The target is a DUF7673 domain-containing protein from Pseudomonas.

Target sequence: MTFSRLKSDDFLGAGCGEVSAGVDDNMTWALRTLIITAIEEGPHSEAAACFLLAWYDADTHGGFSLQQLWSMDDKLLSAVRLVFHWLGERKVRPEDLGLELAFKIIGRRQTP

Starting nanobody, numbered sequentially rather than by an antibody scheme: EVQLVESGGGLVQAGGSLRLSCVASGITISNHYLAWYRQPPGNERDWVATIHDDGPRYADSVKGRFTVSRDNAKNTLYLQMNSLEPEDTATYYCWDLWNDIWGQGTLVTVSS

Computed backbone of the complex, before any changes:
């Protein structure tokens, strides 16, 4: 089992009541892994897209079924866990991370 | 073999301008998802600007001051930075999301 967590000292001055949009290497890897999986045609593309679009715009694209986690491989599960943990700590949108256009591509491909 | 190399950083006084370049080799960057990020000293990477076929997007902190562009003939991504402020001091990185390639960064220091 591999996990990553930020030290509490890293947030001492930045985390007090402020929205932080900064990313580290783990978050960049996780976000990119999910985005590429969602854009490329493959067995996990729908699950990755559903997860990302539930974050971006659930009103348009619906939520994410937790049972979809059971079909994901270990790489994709690791990315989901990192992003989910991160979203619990910060109020940040894909637009704040420079990813808006990537999420729009994903949304267009997943139109029911 | 596939590389992004940033250049154009340096020391500049507040209010000044710099133009950063990111030269790609081993790939053609047309139609790619390209972005600039910056890492202030002791901090996480923050998004600066993105360019894709649907045009540019900018972080709120740089809108109106920075312009991202690309020259497909030179296989180069640019960041024009005007009205620089000390808060713009950071190492600037270019990123190609499709290929998961980062440059090594170029340091910009803005003195007051």
């Amino acid at each position: 089992m591999t996990f990553s967590r930020l030290k509490s000292d890293d947030f001492l001055g930045a985390g007090c009541g402020e929205v932080s949009a900064g990313v580290d290497d783990n978050m960049t890897w996780a976000l990119r892994t999910l985005i590429i999986t969602a854009i490329e045609e493959g067995p996990h593309s729908e699950a990755a897209a559903c997860f990302l679009l539930a974050w971006y715009d659930a009103d348009t694209h619906g939520g994410f079924s937790l049972q979809q986690l059971w079909s994901m491989d270990d790489k994709l599960l690791s990315a989901v866990r990192l992003v989910f943990h991160w979203l619990g700590e910060r109020k940040v949108r894909p637009e704040d991370l420079g990813l808006e256009l990537a999420f729009k591509i994903i949304g267009r491909r997943q139109t029911p | 073999e596939v590389q992004l190399v940033e250049s154009g950083g340096g020391l500049v006084q507040a209010g000044g301008s710099l133009r950063l370049s990111c030269v790609a080799s081993g790939i053609t960057i047309s139609n790619h998802y390209l972005a600039w990020y910056r890492q202030p000293p002791g901090n996480e990477r923050d998004w600066v600007a993105t360019i894709h076929d649907d045009g540019p997007r900018y972080a709120d902190s740089v809108k109106g001051r920075f312009t991202v562009s690309r020259d497909n003939a030179k296989n180069t991504l640019y960041l024009q930075m005007n009205s620089l402020e000390p808060e713009d001091t950071a190492t600037y990185y270019c990123w190609d999301l499709w290929n998961d390639i980062w440059g090594q960064g170029t340091l910009v220091t803005v003195s007051s």

All structures and changes in binding described here are computed, not measured.

## Trial 1: H32D+G55V

The binder's His32, in CDR1, has no lasting target contact, and Gly55, in CDR2, only grazes target Leu101. When H32D+G55V is introduced into the starting design, predicted binding weakens, so the starting design remains the current lead. The variant cannot be placed reliably on the target, leaving the loss unexplained.

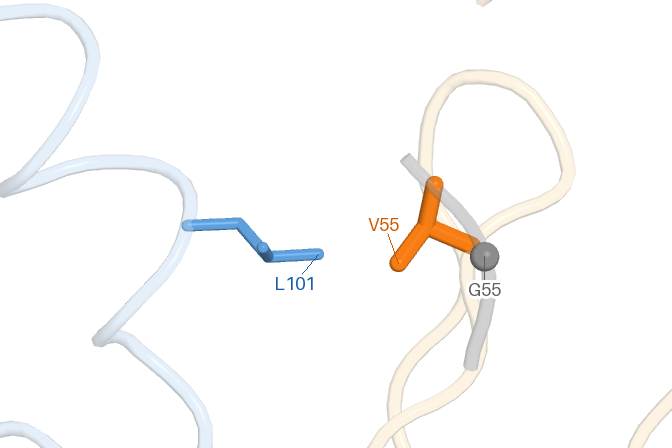
G55V beside target Leu101, with the old residue gray, the new one orange and the target blue. The close-ups each come from a single predicted structure, whose polar contacts are dashed; the text goes by what most predictions agree on, which may be fewer bonds.

## Trial 2: G55S+L97F

Gly55 now changes together with CDR3 Leu97, which lies against target Arg32, Ile35 and Ile36 and hydrogen-bonds to that arginine through its backbone. In the prediction, G55S+L97F looks like a step backward. No dependable binding mode emerges; phenylalanine may be too bulky for this helical surface, although the serine could also contribute.

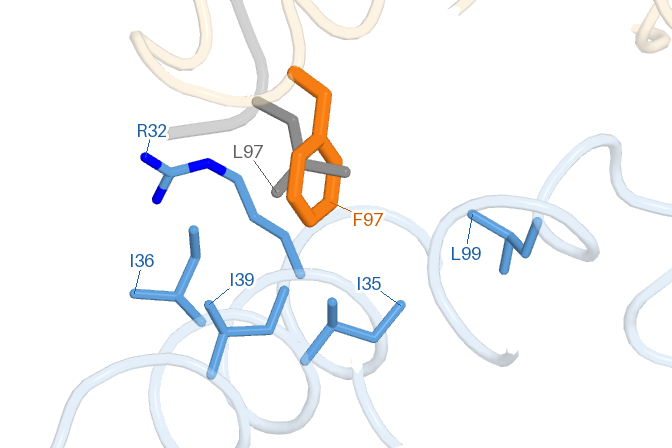
L97F among target Arg32, Ile35, Ile36, Ile39 and Leu99.

## Trial 3: G55V+P56T

In CDR2, Gly55 brushes target Leu101, while neighbouring Pro56 makes no consistent contact. G55V+P56T is predicted to bind about as well as the current lead and is not retained. Val55 packs against target Leu101, binder His52 settles against target Ile105, and binder Asp46 hydrogen-bonds to the backbone of target Gly22. These gains may offset a lost salt bridge between binder Asp54 and target Arg108.

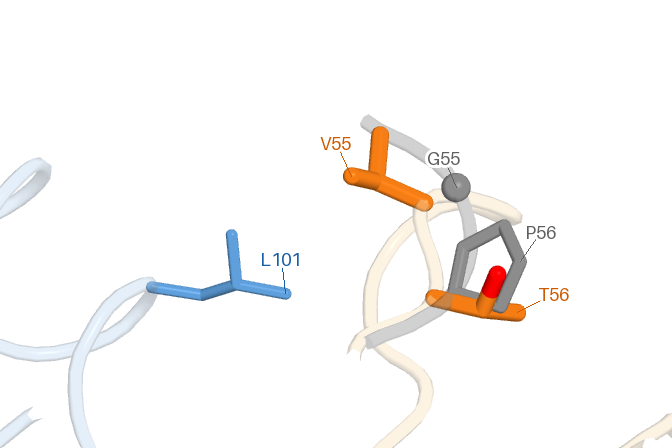
G55V+P56T beside target Leu101.

## Trial 4: D54M+G55L

Hydrophobic side chains replace both Gly55 and Asp54, the CDR2 partner of target Arg108. Modelling suggests that D54M+G55L greatly hinders recognition of the target. The complex is too uncertain to read contacts from, but losing the salt bridge seems an incomplete explanation, since trial 3 loses it at no net cost.

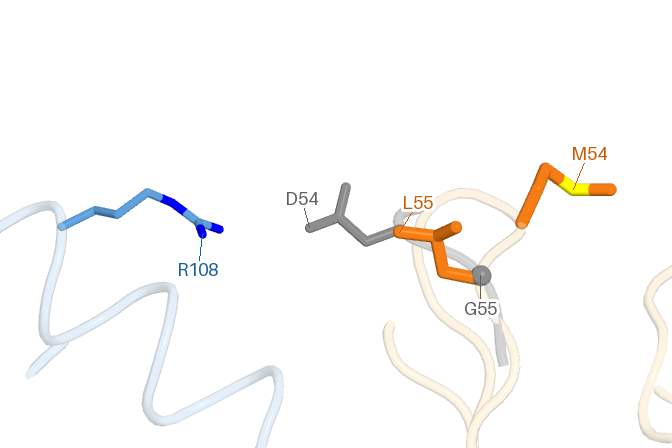
D54M+G55L overlaid on the lead's pose, near target Arg108.

## Trial 5: Y33L+H52Q

CDR1 Tyr33 hydrogen-bonds to the backbone of target Gly98 and rests on target Leu101 and Ala102; CDR2 His52 lightly touches target Leu101 and Ile105. For Y33L+H52Q, predicted affinity falls sharply. No reliable arrangement is found. Leucine lacks both the ring and the hydroxyl of tyrosine, a plausible cause that cannot be separated from H52Q.

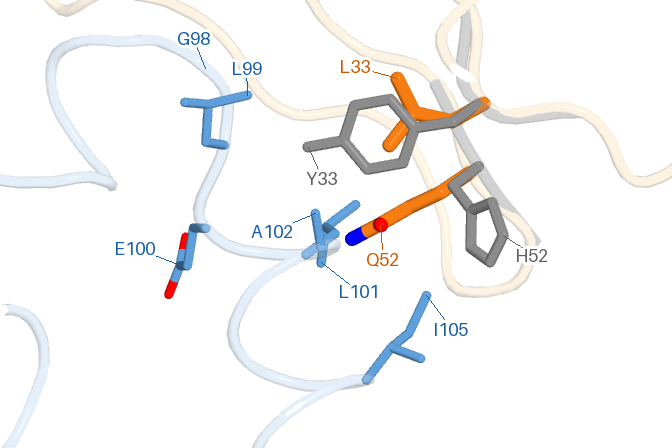
Y33L+H52Q overlaid on the lead's pose, near target Gly98, Leu101, Ala102 and Ile105.

## Trial 6: L97H+D100K

Leu97 and Asp100, both in CDR3, lie against target Arg32, and the leucine also reaches target Ile35 and Ile36. When L97H+D100K enters the current lead, modelled binding is greatly weakened. The new contacts are uncertain, but histidine would bring polarity to a hydrophobic patch, and lysine would put a positive charge beside the arginine.

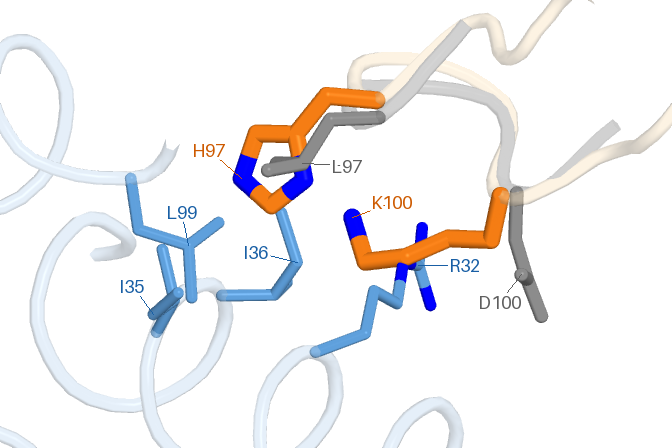
L97H+D100K overlaid on the lead's pose, near target Arg32, Ile35 and Ile36.

## Trial 7: Y33Q+D100N

Amides replace binder Tyr33, which bonds to target Gly98, and binder Asp100, which meets target Arg32. Computationally, Y33Q+D100N looks like a large setback. It yields no trustworthy complex. Both residues can still form hydrogen bonds, so the missing aromatic ring or negative charge may be what matters.

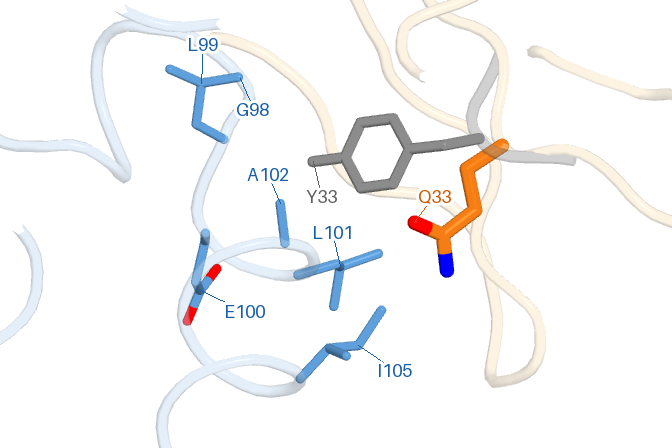
Y33Q overlaid on the lead's pose, near target Gly98, Leu101 and Ala102.

## Trial 8: G55M+D100Q

This pair alters binder Gly55, at the edge of target Leu101, and binder Asp100, against target Arg32. G55M+D100Q is expected to bind far more loosely than the current lead. Its placement is unresolved. Removing the acid beside the arginine is again a candidate cause, as is the length of methionine.

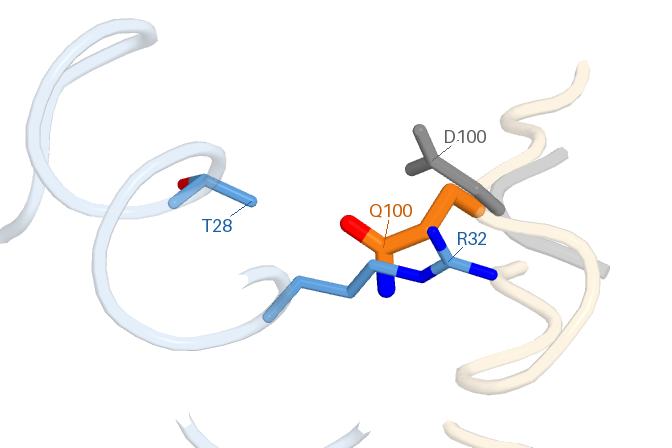
D100Q overlaid on the lead's pose, near target Thr28 and Arg32.

## Trial 9: D54A+G55L

Binder Asp54, paired with target Arg108, is shortened to alanine, while Gly55 again becomes leucine. The model suggests that D54A+G55L severely impairs recognition. No clear binding mode results. As in trial 4, the loop may need its aspartate or may not accommodate leucine.

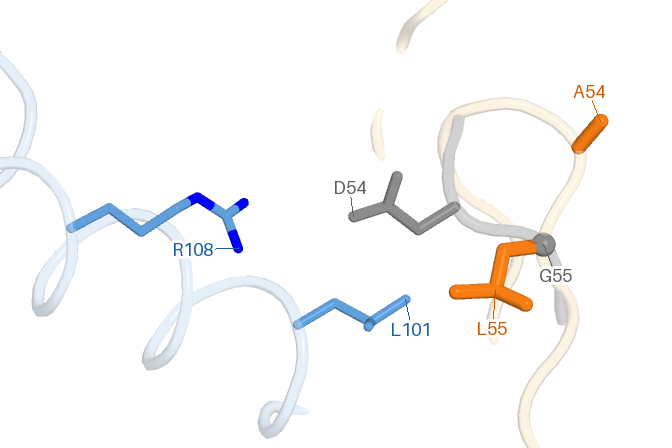
D54A+G55L overlaid on the lead's pose, near target Leu101 and Arg108.

## Trial 10: H52Y+G55V

In CDR2, His52 and Gly55 both skim target Leu101, and the histidine also brushes target Ile105. For H52Y+G55V, predicted affinity rises, and the variant becomes the current lead. Tyr52 packs against target Ile105 and Val55 against target Leu101, while binder Asp54 loses its salt bridge. Fuller coverage of this hydrophobic helix face probably outweighs that loss. Trial 3, neutral with the same valine, hints that the tyrosine contributes but does not isolate it.

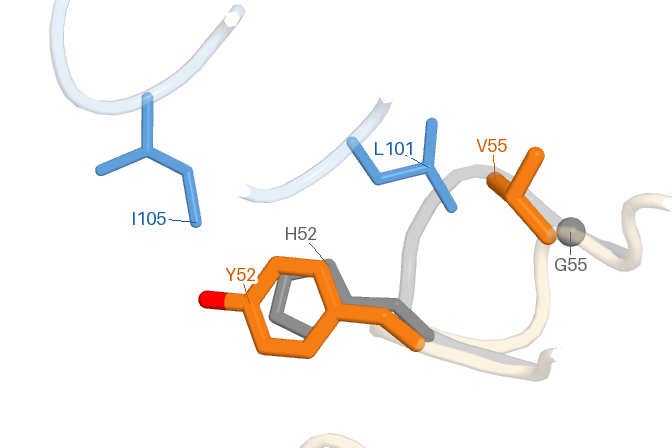
H52Y+G55V beside target Leu101 and Ile105.

## Trial 11: Y52R+V55G

Binder Tyr52, on target Ile105, becomes arginine, and Val55, on target Leu101, reverts to glycine. When Y52R+V55G is introduced, predicted binding is much weaker. The nanobody docks differently: Gly55 has no stable contact, and Arg52 meets target Ile36, hydrogen-bonds to target Thr37 and pairs with target Glu40, close to the like charge of target Lys75. Removing hydrophobic cover may destabilise the original arrangement.

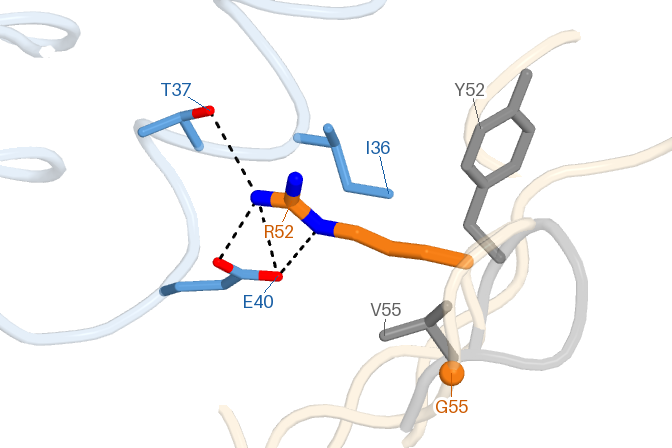
Y52R+V55G near target Ile36, Thr37 and Glu40, with the old binder overlaid on the new pose.

## Trial 12: R57Q+D100Y

CDR2 Arg57 forms a salt bridge with target Glu100 and leans on target Leu101, while the binder's own Asp100 touches target Arg32. As modelled, R57Q+D100Y looks like a major step backward. Its geometry is uncertain, but each mutation removes a charge complementary to the nearby target surface, which may explain the loss.

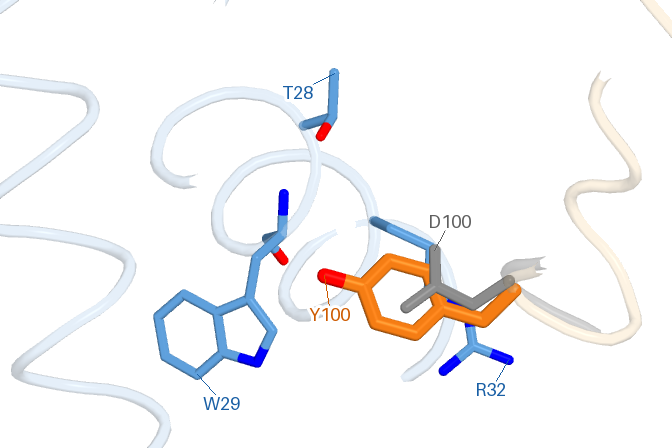
D100Y overlaid on the lead's pose, near target Thr28, Trp29 and Arg32.

## Trial 13: Y33F+D100T

In the current lead, Tyr33 hydrogen-bonds to the backbones of target Gly98 and Ala102, and Asp100 still adjoins target Arg32. Y33F+D100T is predicted to be a far looser binder. No credible docking is obtained. Phenylalanine preserves the ring, so suspicion falls on the lost hydroxyl, the replaced aspartate or both.

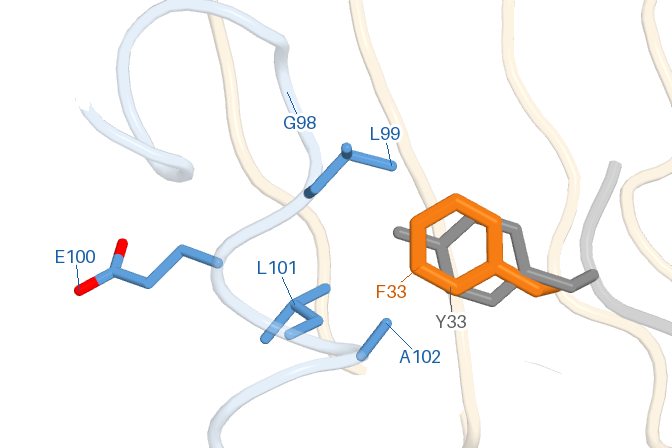
Y33F beside target Gly98, Leu101 and Ala102.

## Trial 14: T50N+N99Y

CDR2 Thr50 hydrogen-bonds to the backbone of target Gly98, and CDR3 Asn99 makes glancing contact with target Arg32. The calculations suggest that T50N+N99Y strongly hinders recognition. Without a dependable structure, the cause is conjectural: asparagine may miss the backbone bond, or tyrosine may crowd the arginine.

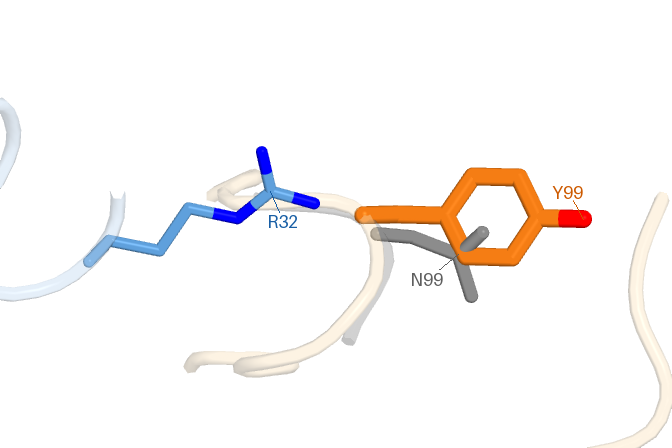
N99Y overlaid on the lead's pose, near target Arg32.

## Trial 15: H32D+Y52L

Binder His32 has no persistent partner on the target, whereas Tyr52 rests on target Ile105. For H32D+Y52L, computed affinity rises, and both mutations join the current lead. Leu52 packs against target Leu101, and Asp32 still makes no lasting contact. Elsewhere, binder Asp100 gains a salt bridge with target Arg32, while Tyr33 loses its bond to target Ala102 and Leu97 its contact with target Ile36. The new packing and charge pair may account for the gain, though neither mutation can be credited alone.

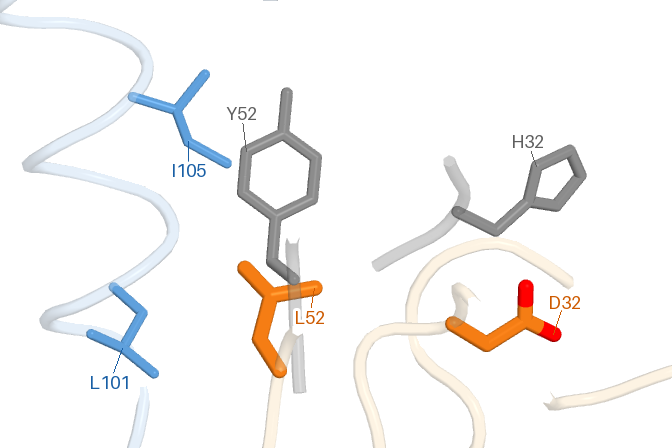
H32D+Y52L, shown with target Leu101 and Ile105.

## Trial 16: L52I+R57G

Binder Leu52 and Arg57 both contact target Leu101, and the arginine also pairs with target Glu100. In the model, L52I+R57G looks like a substantial loss. The variant has no well-defined position on the target. Glycine removes the charged side chain and may loosen CDR2, while β-branched isoleucine may fit less well than leucine.

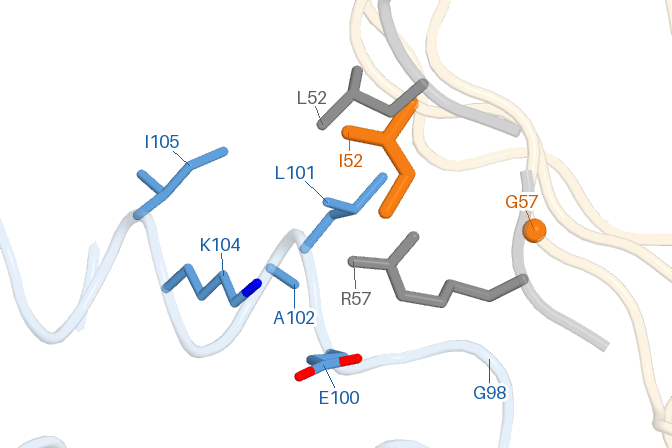
L52I+R57G near target Glu100, Leu101, Lys104 and Ile105.

## The resulting design

The best design overall is H32D+H52L+G55V, built through trials 10 and 15. It is predicted to bind far better than the starting nanobody, with moderate confidence in the modelled interface.

Final sequence: EVQLVESGGGLVQAGGSLRLSCVASGITISNDYLAWYRQPPGNERDWVATILDDVPRYADSVKGRFTVSRDNAKNTLYLQMNSLEPEDTATYYCWDLWNDIWGQGTLVTVSS

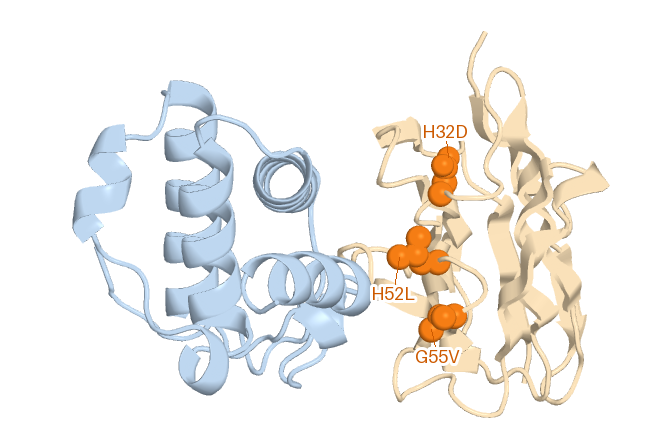
The final complex, with the target pale blue, the binder pale orange and side chains that differ from the start as orange spheres.

The predictions favor hydrophobic CDR2 side chains against the target helix bearing Leu101 and Ile105: leucine or tyrosine at binder position 52, together with valine at 55. Around these, they favor keeping the hydroxyls of binder Tyr33 and Thr50 for the backbone of target Gly98, a positive Arg57 for target Glu100, an aliphatic Leu97 near target Arg32, and a negative Asp100 to pair with that arginine. Because all mutations come in pairs, these individual preferences remain inferences.

Several untested binder positions also carry the modelled interface. Trp98 covers target Ile36, Ile39 and Ile105, and Trp95 lies against target Arg32. In the framework, Glu44 and Arg45 form salt bridges with target Arg90 and Asp25 respectively, Tyr37 and Trp47 engage target Leu97, and Trp102 meets target Thr28.

The predictions weigh against replacing binder Tyr33, Arg57, Leu97 or Asp100, and against the combinations T50N+N99Y and Y52R+V55G. They also disfavor exchanging Asp54 alongside leucine at 55, even though its salt bridge appears dispensable. Overall, they favor adding modest hydrophobic cover in CDR2 while preserving the polar anchors around it.